# Minibinder mutations against a lactose/cellobiose-specific IIA subunit

The target was the lactose/cellobiose-specific IIA subunit of a Bacillota phosphotransferase system, which imports sugars. Its binding site was largely helical, with hydrophobic side chains set among polar and charged ones.

Target sequence: MEELQRTAFEIIASVGEAKTYYMNAVKLAKEGNITEARETIGQGNEVFAKAHEHHFSCIQREAEGEQLPFSILFIHAEDQLLSTEIMRDMAVQLSDVYEELNRLKEE

Starting binder, 75 residues: DRRRRVLREAAREVRELRRRQVAIHPRYVRRFRRALGTGEGPEEVRELLRIEDPFFAFDLEFFAEMAEELEALAR

In silico complex, binder last:
């Protein structure tokens, strides 16, 4: 139980950091700094990958036959993973949009 | 023109992503009701709800503001 709750906290912390990177990337793209926006998305992806690593370790334990205890905090962490994927998708799409808008301004 | 079409399509996509975020919130409520039998104290569960509801509201507001901004640029 305590180990699962610690894992959930680590997931929550990592996705929170990743969301900050993704929101900052949108701001950079809006300012026309597309290269920096994409670099910032990459930084978010690195932190987000750590959250997935923590989550995957729990999946492996269940696949090996361990019955993990029910934890509301861990369920919350899984929902935060989904929420962060949506935020990443938005950051990527908006960076593409602002890049296209920059090209249209030059025409 | 093409600029307006790009902006309107982007706003539509952001609003769709917002709808996906809204769909996550009911999952919290269902899972939360299940947790009442886990031995976690009711106060801890209520505290999690107070923390999490503002986070979802913030994310949803961010998406809405971005969609509105894209629509304004399209005018």
């Amino acid at each position: 139980m305590e180990e699962l709750q610690r894992t959930a906290f680590e997931i929550i912390a990592s996705v929170g950091e990743a969301k900050t990177y993704y929101m900052n990337a949108v701001k950079l793209a809006k300012e026309g700094n597309i290269t920096e926006a994409r670099e910032t998305i990459g930084q978010g992806n690195e932190v987000f990958a750590k959250a997935h690593e923590h989550h995957f370790s729990c999946i492996q334990r269940e696949a090996e036959g361990e019955q993990l205890p029910f934890s509301i905090l861990f369920i919350h962490a899984e929902d935060q993973l989904l929420s962060t994927e949506i935020m990443r998708d938005m950051a990527v799409q908006l960076s593409d949009v602002y890049e296209e808008l920059n090209r249209l301004k030059e025409e | 023109d093409r600029r307006r079409r790009v902006l309107r399509e982007a706003a539509r996509e952001v609003r769709e992503l917002r709808r996906r975020q809204v769909a996550i919130h009911p999952r919290y409520v269902r899972r939360f009701r299940r947790a009442l039998g886990t031995g976690e104290g009711p106060e801890e569960v209520r505290e999690l709800l107070r923390i999490e509801d503002p986070f979802f509201a913030f994310d949803l507001e961010f998406f809405a503001e971005m969609a509105e901004e894209l629509e304004a640029l399209a005018r």

All structures and outcomes here are model predictions, unverified by experiment. Each mutant was made from, and compared with, the baseline, meaning the best design up to that point.

## F58I

The F58I mutant showed essentially unchanged predicted binding. In binder helix 3, Phe58 had rested against target Met23, which isoleucine only grazed, suggesting that this contact contributed little.

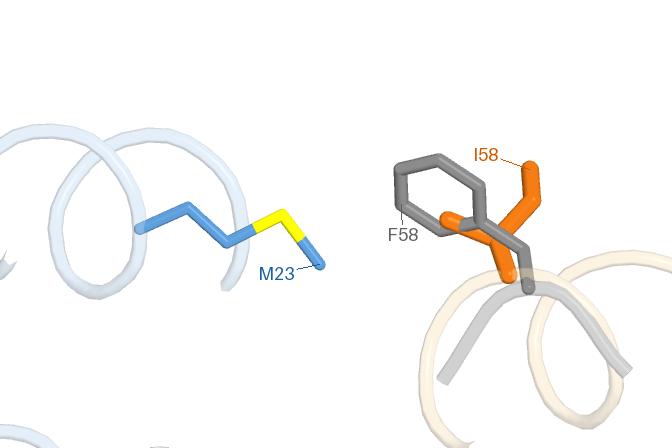
F58I near target Met23, with the old side chain gray, the new one orange and target residues blue. In every panel, a dashed line is a polar contact in that particular model; the text goes by what most predictions agree on, which may be fewer bonds.

## E69D

The sequence containing E69D was predicted to bind about as tightly as the baseline. Aspartate, though shorter than glutamate, preserved the salt bridge from helix 3 to target Lys30. Neither neutral mutation was retained.

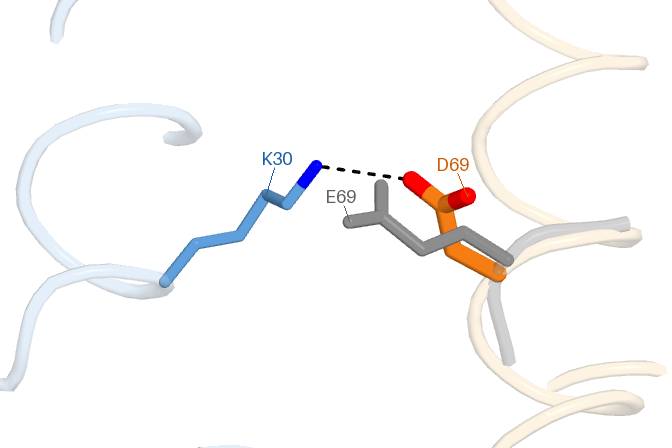
E69D with target Lys30.

## L7W

After L7W, modelled binding declined. Leu7, in binder helix 1, had lain against target Leu101. The mutant could not be placed reliably, perhaps because the bulky indole fitted poorly there.

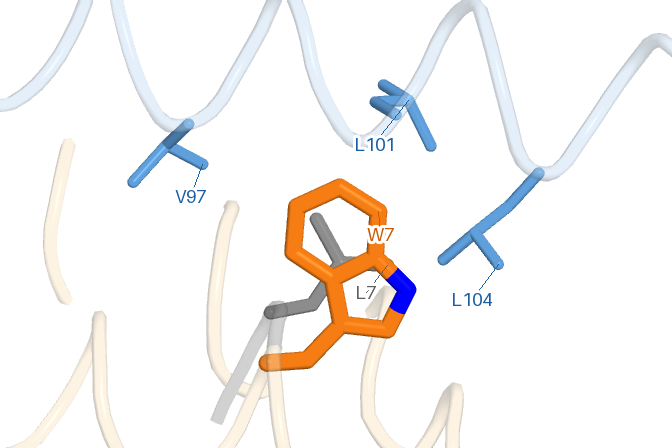
L7W with target Val97, Leu101 and Leu104.

## L7F and E52D

Together, L7F and E52D weakened predicted affinity. Phenylalanine enlarged the side chain facing target Leu101, while aspartate shortened a loop residue that had hydrogen-bonded to target His76 and Gln80. No dependable complex emerged, and either mutation could have been responsible.

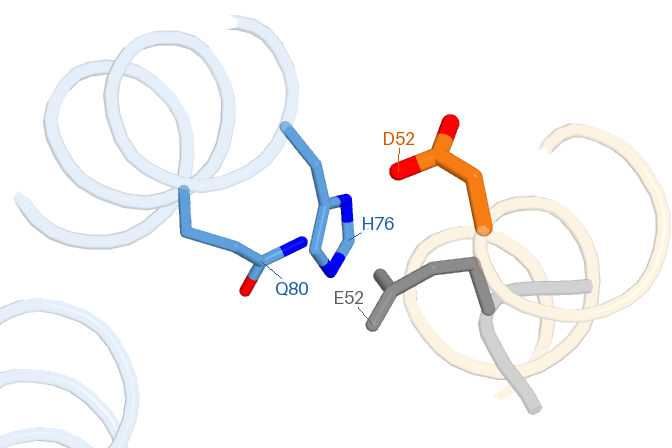
E52D with target His76 and Gln80.

## L7M and F63H

With L7M and F63H, computed affinity was lower and the binding mode uncertain. Methionine removed the branching beside target Leu101. Histidine introduced polarity in helix 3, where Phe63 had covered target Ile86, Met87 and Met90. That was a plausible cost, but it was not tested alone.

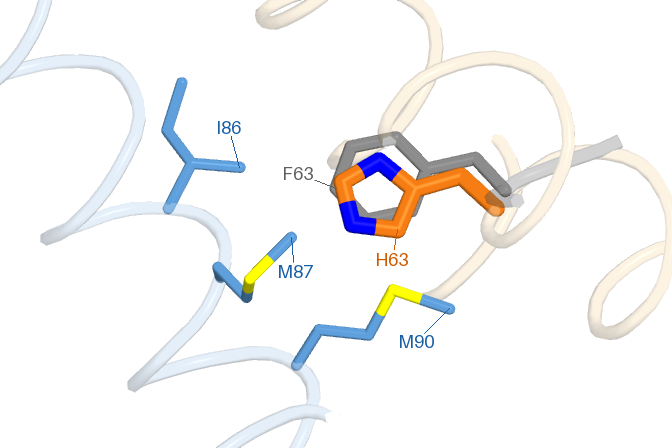
F63H with target Ile86, Met87 and Met90.

## L17F and E69D

The combination of L17F and E69D was predicted to be detrimental, and its geometry was unresolved. Leu17, midway along helix 1, had nestled against target Ile86, Asp89 and Met90. Since E69D alone was neutral, the larger, rigid phenylalanine was the likelier cause.

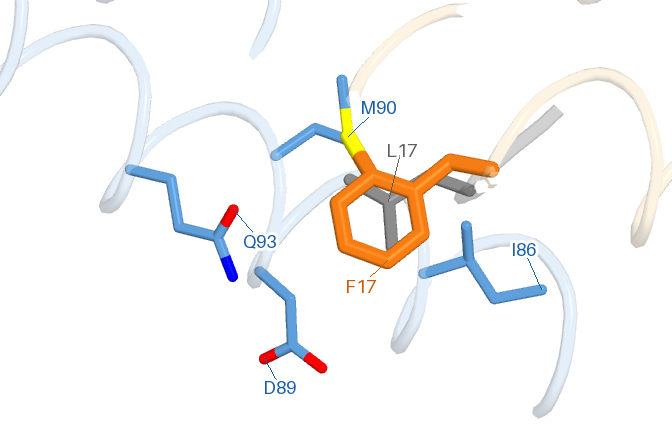
L17F with target Ile86, Asp89, Met90 and Gln93.

## L17I

The L17I mutant showed reduced predicted binding, with no trustworthy placement. Isoleucine matches leucine in size but branches nearer the backbone, so the patch around target Ile86 and Met90 appeared sensitive to shape.

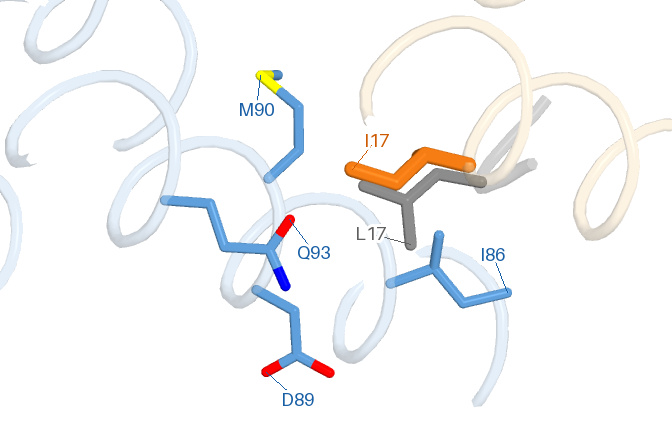
L17I with target Ile86, Asp89, Met90 and Gln93.

## Q21G and Y28N

The sequence containing Q21G and Y28N was expected to bind more loosely. In helix 1, glycine removed the side chain hydrogen-bonded to target Ser83, and asparagine replaced a ring lying against target His76 and Asp79. Glycine also destabilizes helices, but the uncertain structure could not distinguish these explanations.

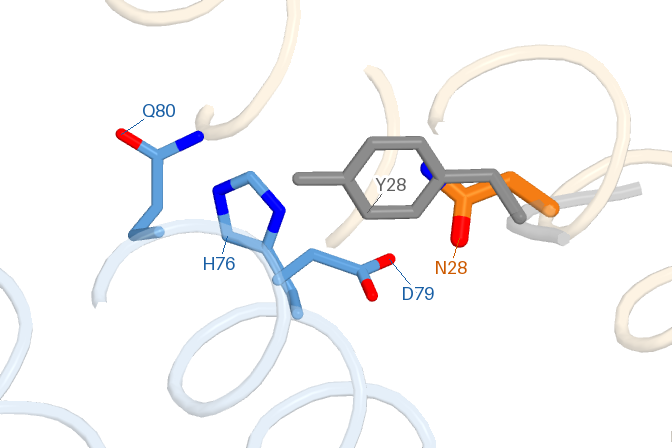
Y28N with target His76, Asp79 and Gln80.

## I24L and E69A

Modelled binding fell after I24L and E69A. Leucine reshaped a helix 1 side chain that had fitted among target Asp79, Leu82, Ser83 and Ile86, while alanine could not pair with target Lys30. The model settled on no clear arrangement, and the two effects were inseparable.

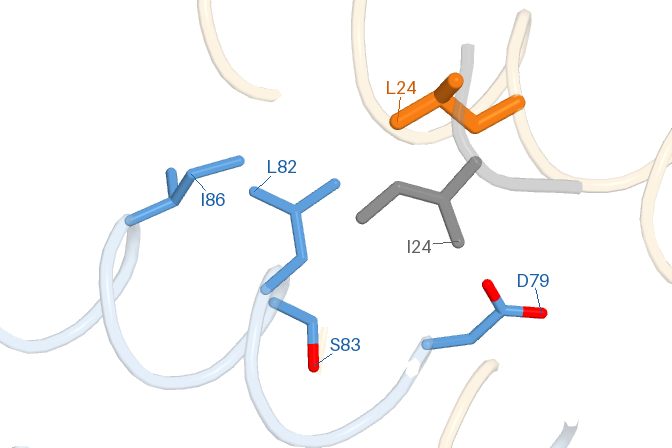
I24L with target Asp79, Leu82, Ser83 and Ile86.

## I24N and R27V

Paired, I24N and R27V lowered predicted affinity and left the docking in doubt. Asparagine put an amide where isoleucine had met target Leu82 and Ile86, and valine removed the charge that had paired with target Asp79. Either loss might have sufficed.

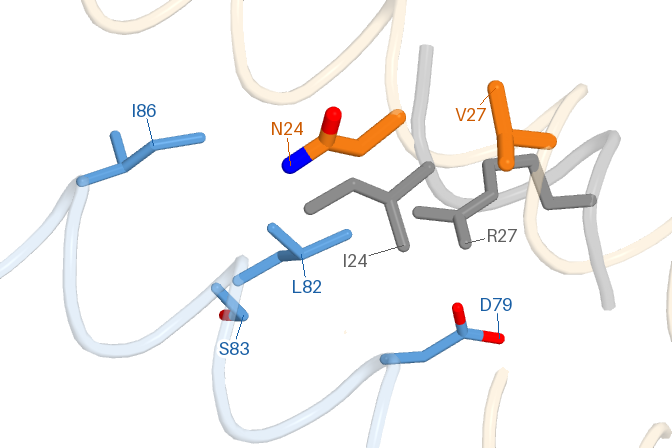
I24N and R27V with target Asp79, Leu82, Ser83 and Ile86.

## L17V

After L17V, computed affinity was lower, again without a reliable structure. Valine presumably lacked leucine's reach toward target Ile86 and Met90. Larger, isomeric and smaller replacements had now all fared worse, pointing to a need for leucine's particular shape.

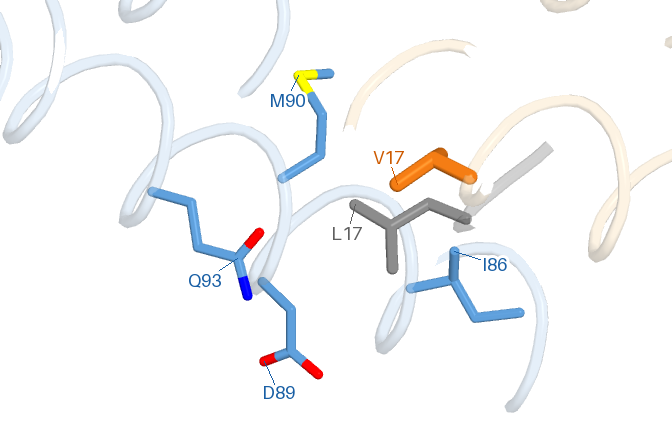
L17V with target Ile86, Asp89, Met90 and Gln93.

## Y28F

Y28F was predicted to be beneficial and became the baseline. Without its hydroxyl, the ring kept its contacts with target His76 and Asp79 and also reached Ile75. Tyrosine had made no hydrogen bond to the target, so a wholly nonpolar ring probably suited this location better.

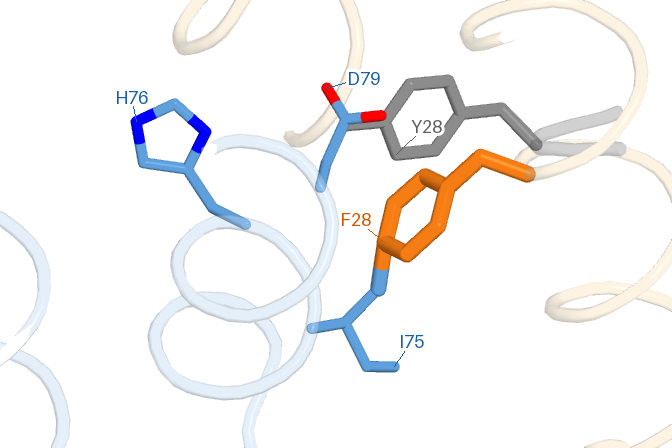
Y28F with target Ile75, His76 and Asp79, the old binder superimposed on the new pose.

## E9R and F63M

The mutant carrying E9R and F63M showed greatly improved predicted binding, and both mutations were carried forward. In helix 1, Glu9 had made no lasting target contact, whereas Arg9 formed a salt bridge with target Glu100. Flexible Met63 gave up target Ile86 but stayed against Met87 and Met90.

Elsewhere, binder Val14 reached target Met90, binder Gln21 hydrogen-bonded to the backbone of target Ser83, and binder Asp59 packed against target Lys19. Better charge pairing and a rearranged hydrophobic core may both have helped, but neither mutation was tested separately.

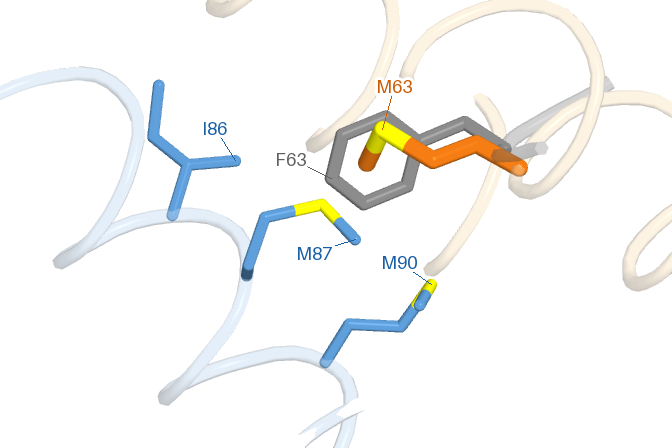
F63M with target Ile86, Met87 and Met90.

## A10Y and E52V

The sequence containing A10Y and E52V was predicted to bind less tightly. In helix 1, Ala10 had touched only target Val97, while tyrosine also reached Gln93 and Asp96. Val52 still touched target His76 but could not hydrogen-bond to it.

Among other shifts, binder Arg27 regained its salt bridge to target Asp79, and binder Gln21 lost its bond to the target backbone. The tyrosine may have displaced the helix, although the contacts did not establish a cause.

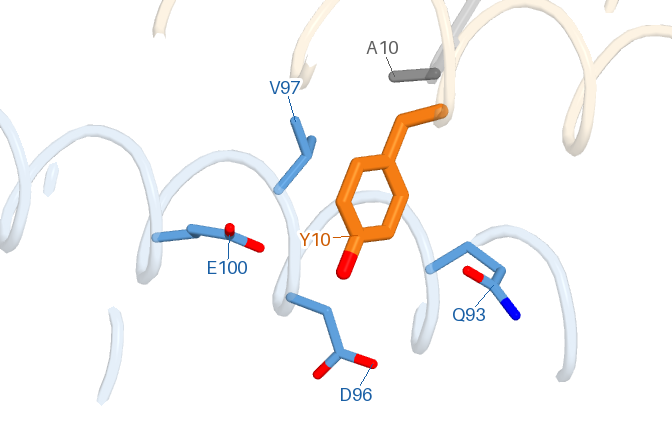
A10Y with target Gln93, Asp96, Val97 and Glu100.

## R2K and E13M

Modelled binding hardly moved after R2K and E13M, and the baseline stood. Near the start of helix 1, Lys2 stayed against target Leu104 but lacked arginine's salt bridge to Glu107. Met13 packed against target Gln93 and Leu94, where glutamate had merely brushed Gln93. The changes may have cancelled, or both may have mattered little.

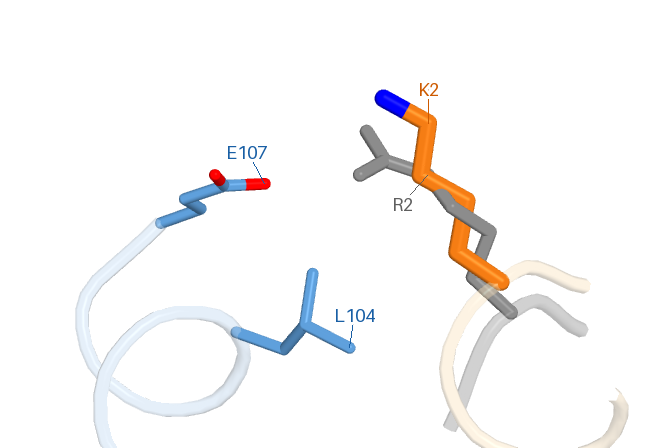
R2K with target Leu104 and Glu107.

## F32V and E69S

Together, F32V and E69S improved predicted affinity and were adopted. Late in helix 1, Phe32 had leaned on target Ile72, whereas valine only skimmed target Phe70 and Ile75. Ser69 exchanged the salt bridge with target Lys30 for a hydrogen bond.

Binder Phe28 now reached target Ile72, binder Arg27 and Phe56 engaged target Asp79, and binder Glu52 left target His76. The smaller valine may have let its neighbors settle against the target, but its contribution could not be separated from serine's.

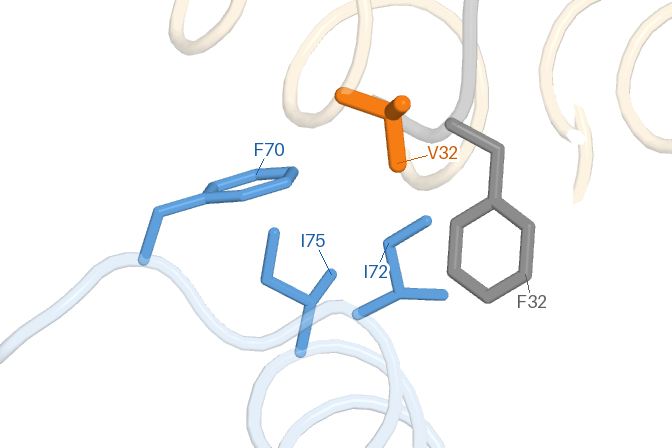
F32V with target Phe70, Ile72 and Ile75.

## D1G and Q21S

After D1G and Q21S, computed affinity was lower. Neither residue at the binder's N-terminus made steady target contact. Ser21 lost glutamine's hydrogen bond and packing with target Ser83 and only grazed Ile86. Binder Asp59 also lost its hydrogen bond to that serine, making Q21S the likelier, though unproven, cause.

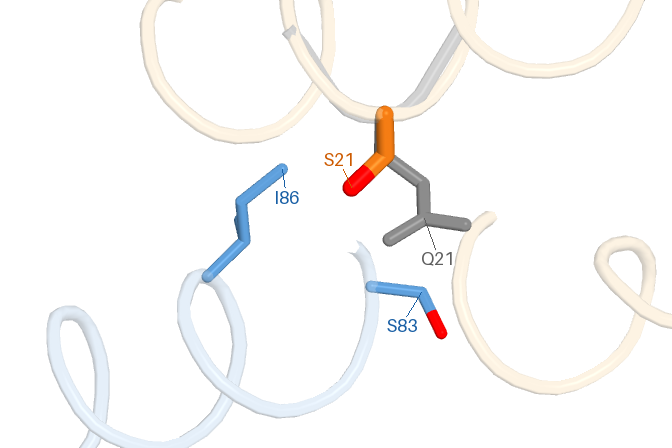
Q21S with target Ser83 and Ile86.

## The final design

The best design combined E9R, Y28F, F32V, F63M and E69S. It was predicted to bind far better than the starting binder, with a confidently modelled interface.

Final sequence: DRRRRVLRRAAREVRELRRRQVAIHPRFVRRVRRALGTGEGPEEVRELLRIEDPFFAFDLEFMAEMAESLEALAR

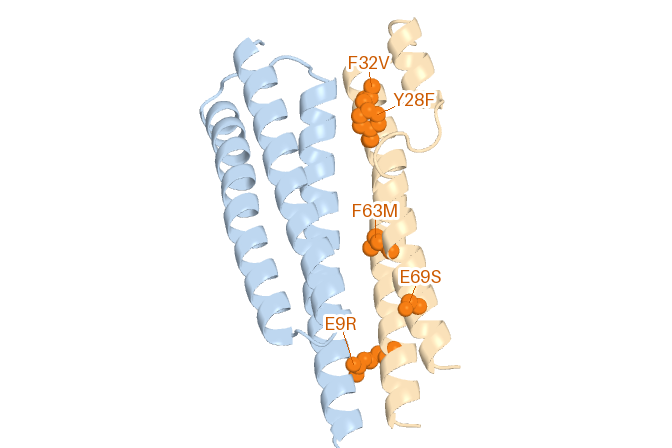
The final complex, with the target pale blue, the binder pale orange and side chains differing from the start as orange spheres.

## What the target wants from a binder

The predictions favored closely fitted hydrophobic side chains along binder helix 1: Leu7 against target Leu101, Leu17 against target Ile86 and Met90, Ile24 against target Leu82, and Phe28 against target Ile72 and Ile75. From helix 3, Phe62 and Met63 covered target Met87 and Met90. Support for Leu17 and Phe28 was firmest, since single mutations tested them.

Among polar contacts, the favored design set binder Arg9 against target Glu100, and binder Arg20, Arg27 and Arg31 against target Asp89 and Asp79. Binder Gln21 and Asp59 both hydrogen-bonded to target Ser83. Binder position 58 tolerated isoleucine, position 69 needed no charge, and the small Val32 was part of a favorable pair.

The predictions argued against tryptophan at binder position 7 and against reshaping Leu17. Less certainly, because these mutations came in pairs, they disfavored replacing Ile24, shortening Gln21, placing tyrosine at position 10, or putting polar residues at positions 28 and 63.